# Designing a minibinder for a COQ10 START domain protein

The target is a coenzyme Q-binding protein with a COQ10 START domain, and the sequence used may be just one domain of it.

Target sequence: MPHFETNHVVEHSAEQMFALVADVERYPEFLPLCEALSVRSRKERDGKVLLLADMTVGYKAIRETFTTQVLLKREERIIDVNYIEGPFKYLDNVWRFEPVDESQSIVHFCIDYEFKSRLLGALMGSMFDRAFRMFSEAFEKRADVIYGA

The binder is a helical miniprotein of 71 residues.

Starting design: MKLSRKDFVSVARFLRRLIREDERSGGIIDIKEYIFRKIDEADLSPTAKEWLYEFVSEGIEAYELRRLLNQ

Folding the sequences together gives this model.
């Protein structure tokens, strides 16, 4: 059911935006509801980087941690996020960074998810939907700070 | 929030346990009846139960509104 997709034109290069989104350990500094993110392992193969990451999200008295594999495909300008374990039945997330020119790009974000627990979905689902809708904007604002806007 | 630190920890543990139980149930027919009954039965302070009623009521209201708006 929950499917969300955005395309944002940003005043930053595709390379800059890829690097920003790929730096997952910085997410707790600015990403809505994200309280922690740790990378358990980092492996490089054929110009791609594979991360195993644990992300903790929190809202009021609820805290949930989930594990993903994050595949960084720099040459393709794609980041694939695959769900491993946590509170979801499924979670699929893809980022794509389309160059417009050397100073502009289009950031494509797509996510599909569903919680295992209907109770969790009722208590936290609207906050989760809101957070994901804010992701692209949060990264754009972060890019403005880091790269200059 | 009017919860003491002790009550907040108790509420968080309670919610976590209920969410995990719900995951194992395969589909609770009446989620509202289920959670309010579990709150009533819980060994929690009156203040913690009041907080939980407010939190759960807000969450369920938001959830039902999203379904009505076909989101």
């Amino acid at each position: 059911m929950p499917h969300f997709e955005t395309n944002h034109v940003v005043e930053h290069s595709a390379e800059q935006m890829f690097a920003l989104v790929a730096d997952v350990e910085r997410y707790p500094e600015f990403l809505p509801l994200c309280e922690a993110l740790s990378v358990r392992s980092r492996k490089e193969r054929d110009g791609k980087v594979l991360l195993l990451a644990d992300m903790t999200v929190g809202y009021k008295a609820i805290r949930e941690t989930f594990t993903t594999q994050v595949l960084l495909k720099r040459e393709e300008r794609i980041i694939d996020v695959n769900y491993i374990e946590g509170p979801f039945k499924y979670l699929d997330n893809v980022w794509r960074f389309e160059p417009v020119d050397e100073s502009q790009s289009i950031v494509h974000f797509c996510i599909d998810y569903e919680f295992k627990s209907r109770l969790l979905g009722a208590l936290m689902g609207s906050m989760f939907d809101r957070a994901f809708r804010m992701f692209s904007e949060a990264f754009e604002k972060r890019a403005d700070v880091i790269y200059g806007a | 929030m009017k919860l003491s630190r002790k009550d907040f920890v108790s509420v968080a543990r309670f919610l976590r346990r209920l969410i995990r139980e719900d995951e194992r149930s395969g589909g609770i027919i009446d989620i509202k009846e289920y959670i309010f009954r579990k709150i009533d039965e819980a060994d929690l302070s009156p203040t913690a139960k009041e907080w939980l009623y407010e939190f759960v009521s807000e969450g369920i209201e938001a959830y039902e509104l999203r379904r009505l708006l076909n989101q």

The site on the target has two main parts: a strand and loop region from Tyr59 to Glu64, and a largely helical stretch from Lys116 to Asp129. All structures and binding effects described here are predicted by computation, and none is measured in a laboratory. Every mutation is in the binder and is made on the current lead, the best design up to that point, which is at first the starting design.

## Helix 1, the loop and helix 3

What does Ala12 to Ser, in helix 1, do? The design ranks level with the current lead and is not kept. Alanine rests against target Ala61, whereas the serine hydroxyl hydrogen-bonds to that residue's backbone. The salt bridge from binder Glu58 to target Lys60 disappears, perhaps offsetting the gain.

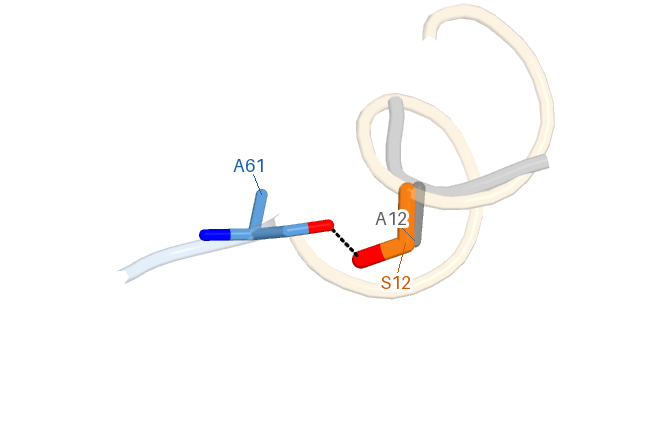
Ala12 to Ser beside target Ala61, with the old side chain gray, the new one orange and the target blue. These views use one predicted model apiece and draw its polar contacts as dashes; the description keeps to bonds found in a majority of the models.

How does a design with Glu23 to Lys, Gly27 to Trp, Tyr63 to Leu and Arg66 to Tyr fare? It ranks far lower, and no reliable binding arrangement emerges. Glu23 normally lies against target Lys116, which a lysine might repel, and tyrosine cannot replace Arg66's salt bridge to target Asp129. Neither explanation is tested separately.

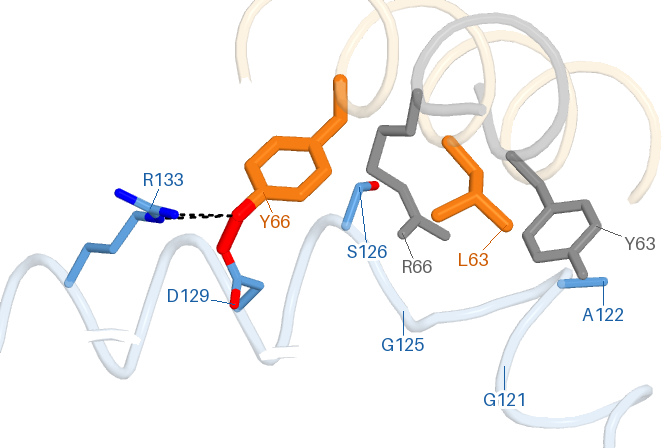
Arg66 to Tyr and Tyr63 to Leu, with target Ala122, Ser126 and Asp129.

What follows from Leu18 to Ala, in helix 1? It is predicted to boost binding, and this design becomes the current lead. Leucine presses against target Leu119, while alanine only grazes it. Less contact does not explain a gain, though relief of crowding or alanine's liking for helices might.

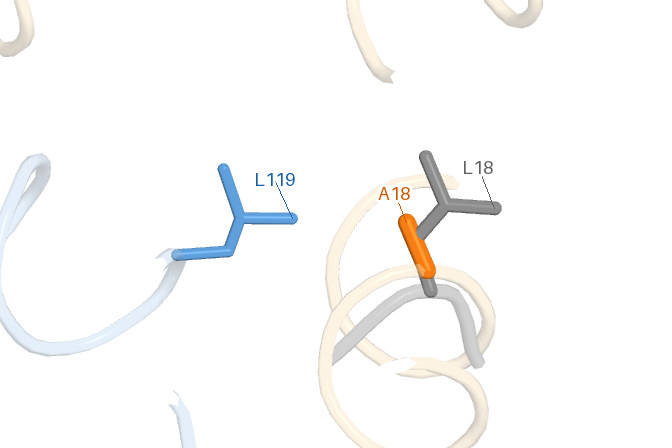
Leu18 to Ala beside target Leu119.

Where do Ile19 to Thr, Tyr63 to Phe, Arg66 to Trp and Asn70 to Gln leave the design? It ranks lower. Thr19 keeps isoleucine's contacts with target Leu119 and Leu120 and adds a backbone hydrogen bond to Ser117. Trp66 trades target Ser126 for Pro2 and Asp129, Phe63 adds target Gly121, and position 70 stays off the interface. The contacts show no clear cause, although threonine is a more polar partner for leucines.

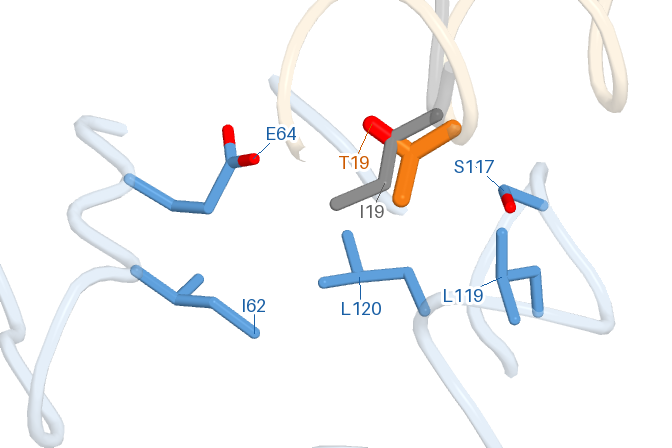
Ile19 to Thr, with target Ser117, Leu119 and Leu120.

What happens with Ala12 to Glu, Leu15 to Arg, Ala18 to Ser and Ile29 to Ala? Together they are predicted to diminish binding sharply, and the binder cannot be placed with confidence. Positions 12 and 15 face target Ala61, and Leu15 also brushes Ile62 and Leu123. Charges may be costly against this nonpolar surface.

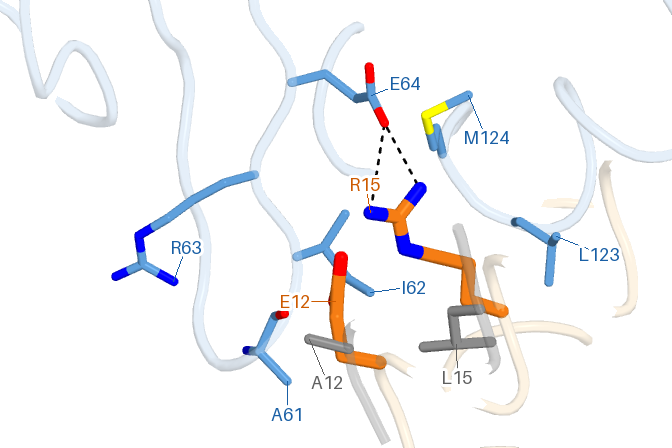
Leu15 to Arg and Ala12 to Glu, with target Ala61, Ile62 and Leu123.

How do Glu23 to Tyr, Ile29 to Tyr, Ala62 to His and Arg66 to Gly compare with the current lead? They rank far lower. Tyr23 keeps target Lys116 but loses Ser117, and Gly66 gives up target Ser126, while Tyr29 and His62 remain marginal. The binder shifts, breaking its Arg20 salt bridge to target Glu64. Glycine may also loosen helix 3.

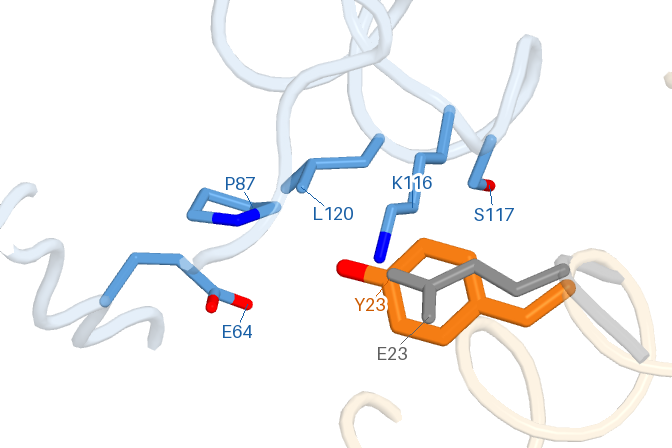
Glu23 to Tyr, with target Lys116 and Ser117.

What comes of Arg16 to Lys, Asp22 to Glu, Phe55 to Val and Ala62 to Glu? A much lower rank results. Lys16 still hydrogen-bonds to the backbone of target Arg63, Glu22 preserves aspartate's bonds to target Ser117, Arg118 and Leu119, and Glu62 reaches target Ser126. Val55, however, retains only target Lys60, where phenylalanine also covers Tyr59, Ile62 and Leu123. The missing ring is a plausible cause, though it is not isolated here.

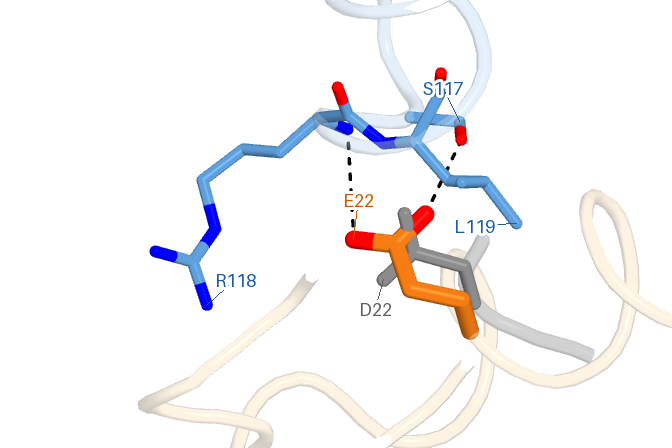
Asp22 to Glu, with target Ser117, Arg118 and Leu119.

## Around the target's Leu119 and Leu123

What is the effect of Ile19 to Met? It is predicted to diminish binding. Methionine keeps target Leu119 and Leu120 and extends to Ile62, but binder Ala12 loses target Ala61. Isoleucine's compact, branched shape may seat helix 1 better than a long, flexible chain does.

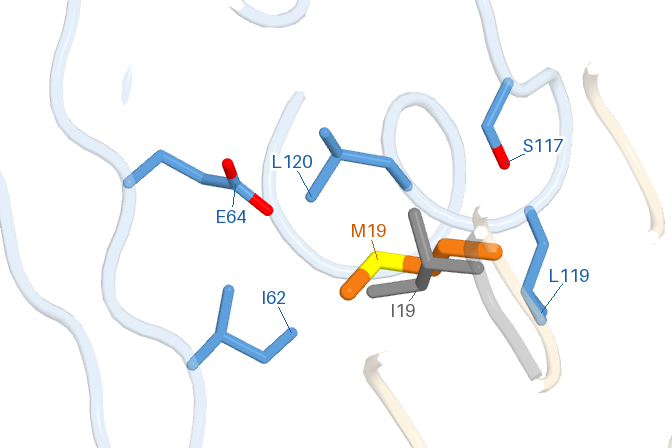
Ile19 to Met, with target Ile62, Leu119 and Leu120.

How does the combination of Leu15 to Ile, Ile19 to Glu, Gly59 to Arg and Ala62 to Gln rank? Far lower than the current lead. Glu19 loses target Leu119 and brings a negative charge near target Glu64, a likely repulsion. The salt bridges from binder Arg20 and Glu58 both vanish. Ile15 gains a firmer contact with target Ile62 and Arg59 hydrogen-bonds to target Tyr59, evidently without making up the difference.

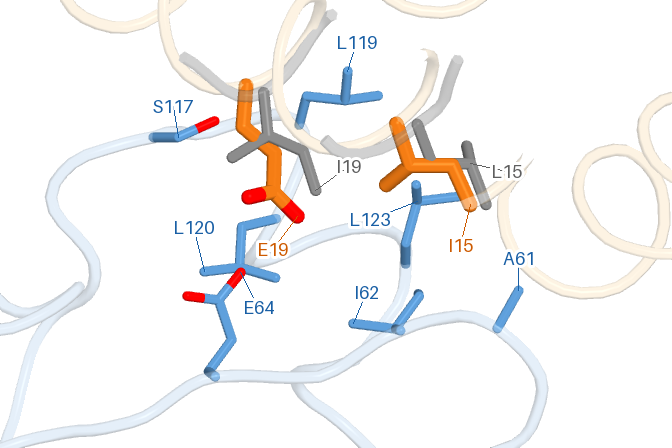
Ile19 to Glu and Leu15 to Ile, with target Ile62, Glu64, Leu119 and Leu120.

What about Ala18 to Arg, Val56 to Met, Gly59 to Leu and Arg66 to Lys? This design ranks far lower, with no dependable model of the complex. Arginine puts bulk and charge beside target Leu119, and positions 56 and 59 both grow next to target Leu123. Crowding is possible, but no single mutation can be blamed.

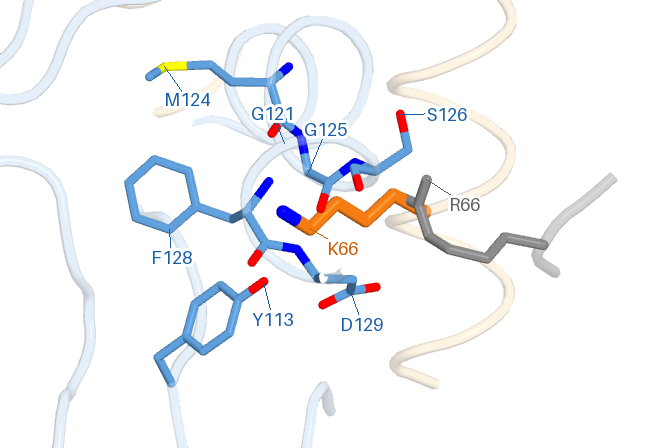
Arg66 to Lys, laid onto the earlier design's pose, with target Gly125, Ser126 and Asp129.

What does Ile28 to Val, in the loop after helix 1, bring? Predicted binding is essentially unchanged, and the current lead stays. Both residues hydrogen-bond to target Arg118 through their own backbone, which probably explains why a slightly shorter side chain matters little.

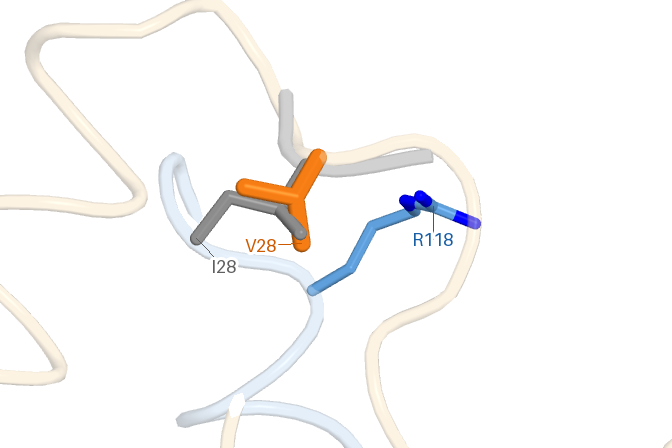
Ile28 to Val beside target Arg118.

Where does a design with Arg16 to Tyr, Ile19 to Thr, Arg20 to Tyr and Tyr63 to Phe land? It ranks lower. Neither tyrosine holds on to the target, so the hydrogen bond to target Arg63 and the salt bridge to Glu64 are lost. Thr19 and Phe63 keep their neighbors, but both also appear in an earlier lower-ranking design, so the missing arginines may not be the whole reason.

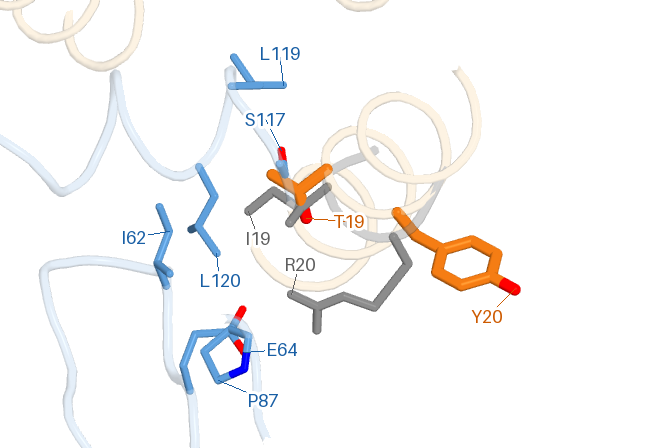
Ile19 to Thr and Arg20 to Tyr, with target Glu64, Leu119 and Leu120.

## Helix 3 and its neighbors

What do Thr47 to Lys, Gly59 to Ala, Ile60 to Leu and Ala62 to Pro do? The rank is about the same, and they are not carried forward. Ala59 and Leu60 turn glancing contacts with target Leu123 and Ala122, respectively, into closer packing, while Lys47 and Pro62 make no lasting contact. Proline's strain on a helix may cancel the gains.

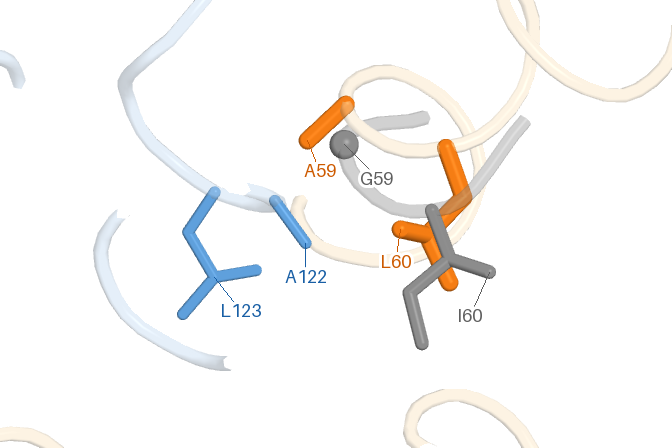
Gly59 to Ala and Ile60 to Leu, with target Ala122 and Leu123.

What happens with Ala12 to Ser, Ile28 to Val, Gly59 to Leu and Arg67 to Glu? The design ranks higher and becomes the current lead. Leu59 nestles against target Tyr59 and Leu123, filling space that glycine leaves open. Binder Leu15 and Ile31 gain packing, although Phe55 loses target Leu123 and Glu58 loses its salt bridge.

Ser12 and Val28 each make little difference alone, and Glu67 stays clear of the target, so Leu59 is the likeliest contributor. It is never tested alone, however, and it also occurs in the much lower-ranking design with Arg18 and Met56.

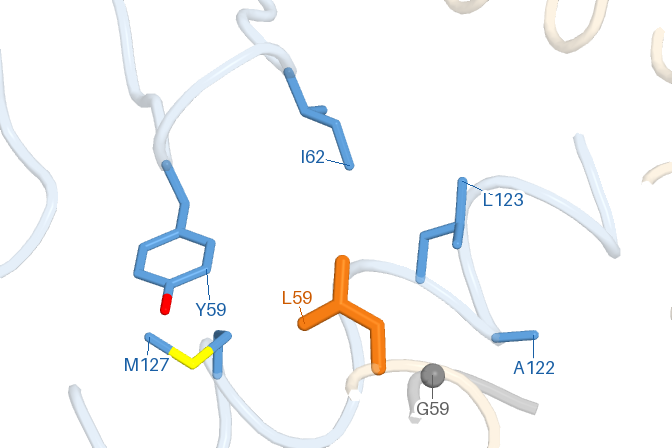
Gly59 to Leu, with target Tyr59 and Leu123.

What is the result of Phe55 to Ser? The mutation is predicted to diminish binding. The ring lies across target Tyr59, Lys60 and Ile62, whereas serine merely skims Lys60. Binder Ser12 and Ile19 gain hydrogen bonds and the Glu58 salt bridge returns, yet these apparently cannot replace the buried nonpolar surface.

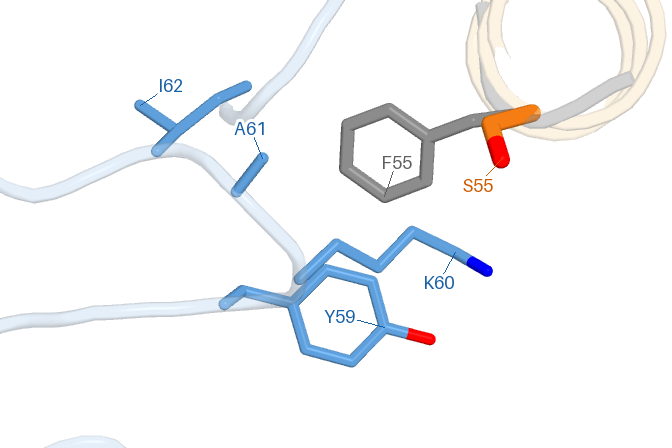
Phe55 to Ser, with target Tyr59, Lys60 and Ile62.

How do Asp22 to Leu, Glu23 to Asp, Phe55 to Tyr and Arg66 to Gln fare? They rank far lower, leaving the binder's placement uncertain. Leucine cannot make Asp22's side-chain hydrogen bonds to target Ser117 and the backbone of Arg118 and Leu119. That loss is a reasonable suspect, but the other mutations also alter interface residues.

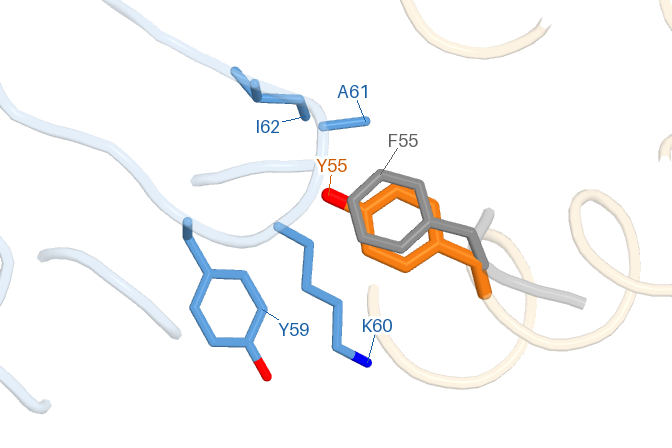
Phe55 to Tyr, with target Tyr59, Lys60 and Ile62.

What follows from Leu15 to Pro, Ile19 to Leu, Leu59 to Val and Arg66 to Gly? Predicted binding is greatly diminished, and no convincing complex forms. Proline and glycine may destabilize the helices while removing side chains that meet target Ala61, Ser126 and Asp129. Valine also has less reach toward target Tyr59 and Leu123.

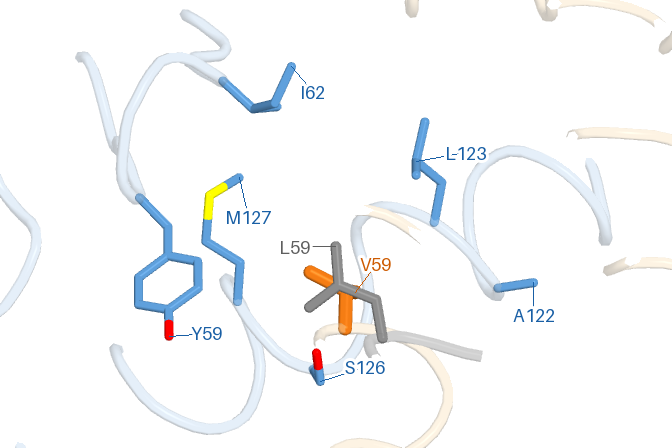
Leu59 to Val, with target Tyr59 and Leu123.

Where do Ile19 to Leu, Phe55 to His, Leu59 to Glu and Tyr63 to Phe put the design? It ranks far lower. Leu19 keeps both target leucines. His55 hydrogen-bonds to target Lys60 but loses Tyr59 and Ile62, while Glu59 adds a salt bridge to target Lys60 and hydrogen bonds to Tyr59 and Ser126. Binder residues 62 and 63 lose their backbone bonds to target Ser126. The new polar bonds may not repay the cost of stripping water from polar groups beside target Leu123.

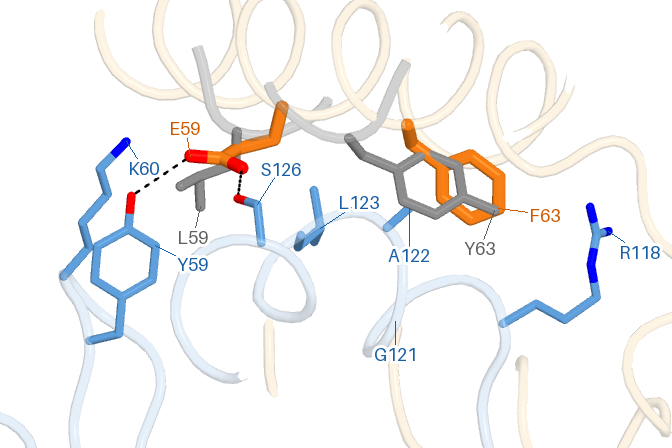
Leu59 to Glu and Tyr63 to Phe, with target Tyr59, Lys60, Ala122, Leu123 and Ser126.

## The whole interface

The best design overall carries Ala12 to Ser, Leu18 to Ala, Ile28 to Val, Gly59 to Leu and Arg67 to Glu. It ranks far higher than the starting design, and its interface is predicted with confidence.

Final design: MKLSRKDFVSVSRFLRRAIREDERSGGVIDIKEYIFRKIDEADLSPTAKEWLYEFVSELIEAYELRELLNQ

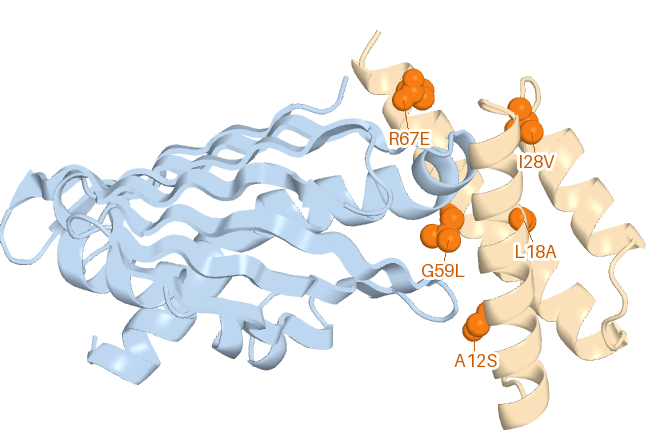
The final complex, with the target pale blue, the binder pale orange and side chains that differ from the start as orange spheres.

The predictions favor a closely fitted nonpolar center. Single mutations give the clearest evidence: alanine over leucine at binder position 18, isoleucine over methionine at 19 against target Leu119 and Leu120, and phenylalanine over serine at 55 against target Tyr59, Lys60 and Ile62. Leucine at binder position 59 appears to suit target Tyr59 and Leu123. Binder Phe8, Leu15 and Trp51 cover target Ala61, while binder Ile31, Tyr34 and Ile35 surround target Leu119.

Around that center, the predictions favor keeping binder Asp22 for hydrogen bonds to target residues 117 to 119, Arg20 for its salt bridge to target Glu64, and Tyr63 and Arg66 along the target helix, though none is mutated alone. Positions 12 and 28 tolerate small changes. With the caution that grouped mutations obscure individual effects, the predictions argue against charges at binder positions 15, 18, 19 and 59, small or polar residues at 55, and helix breakers at 15 and 66.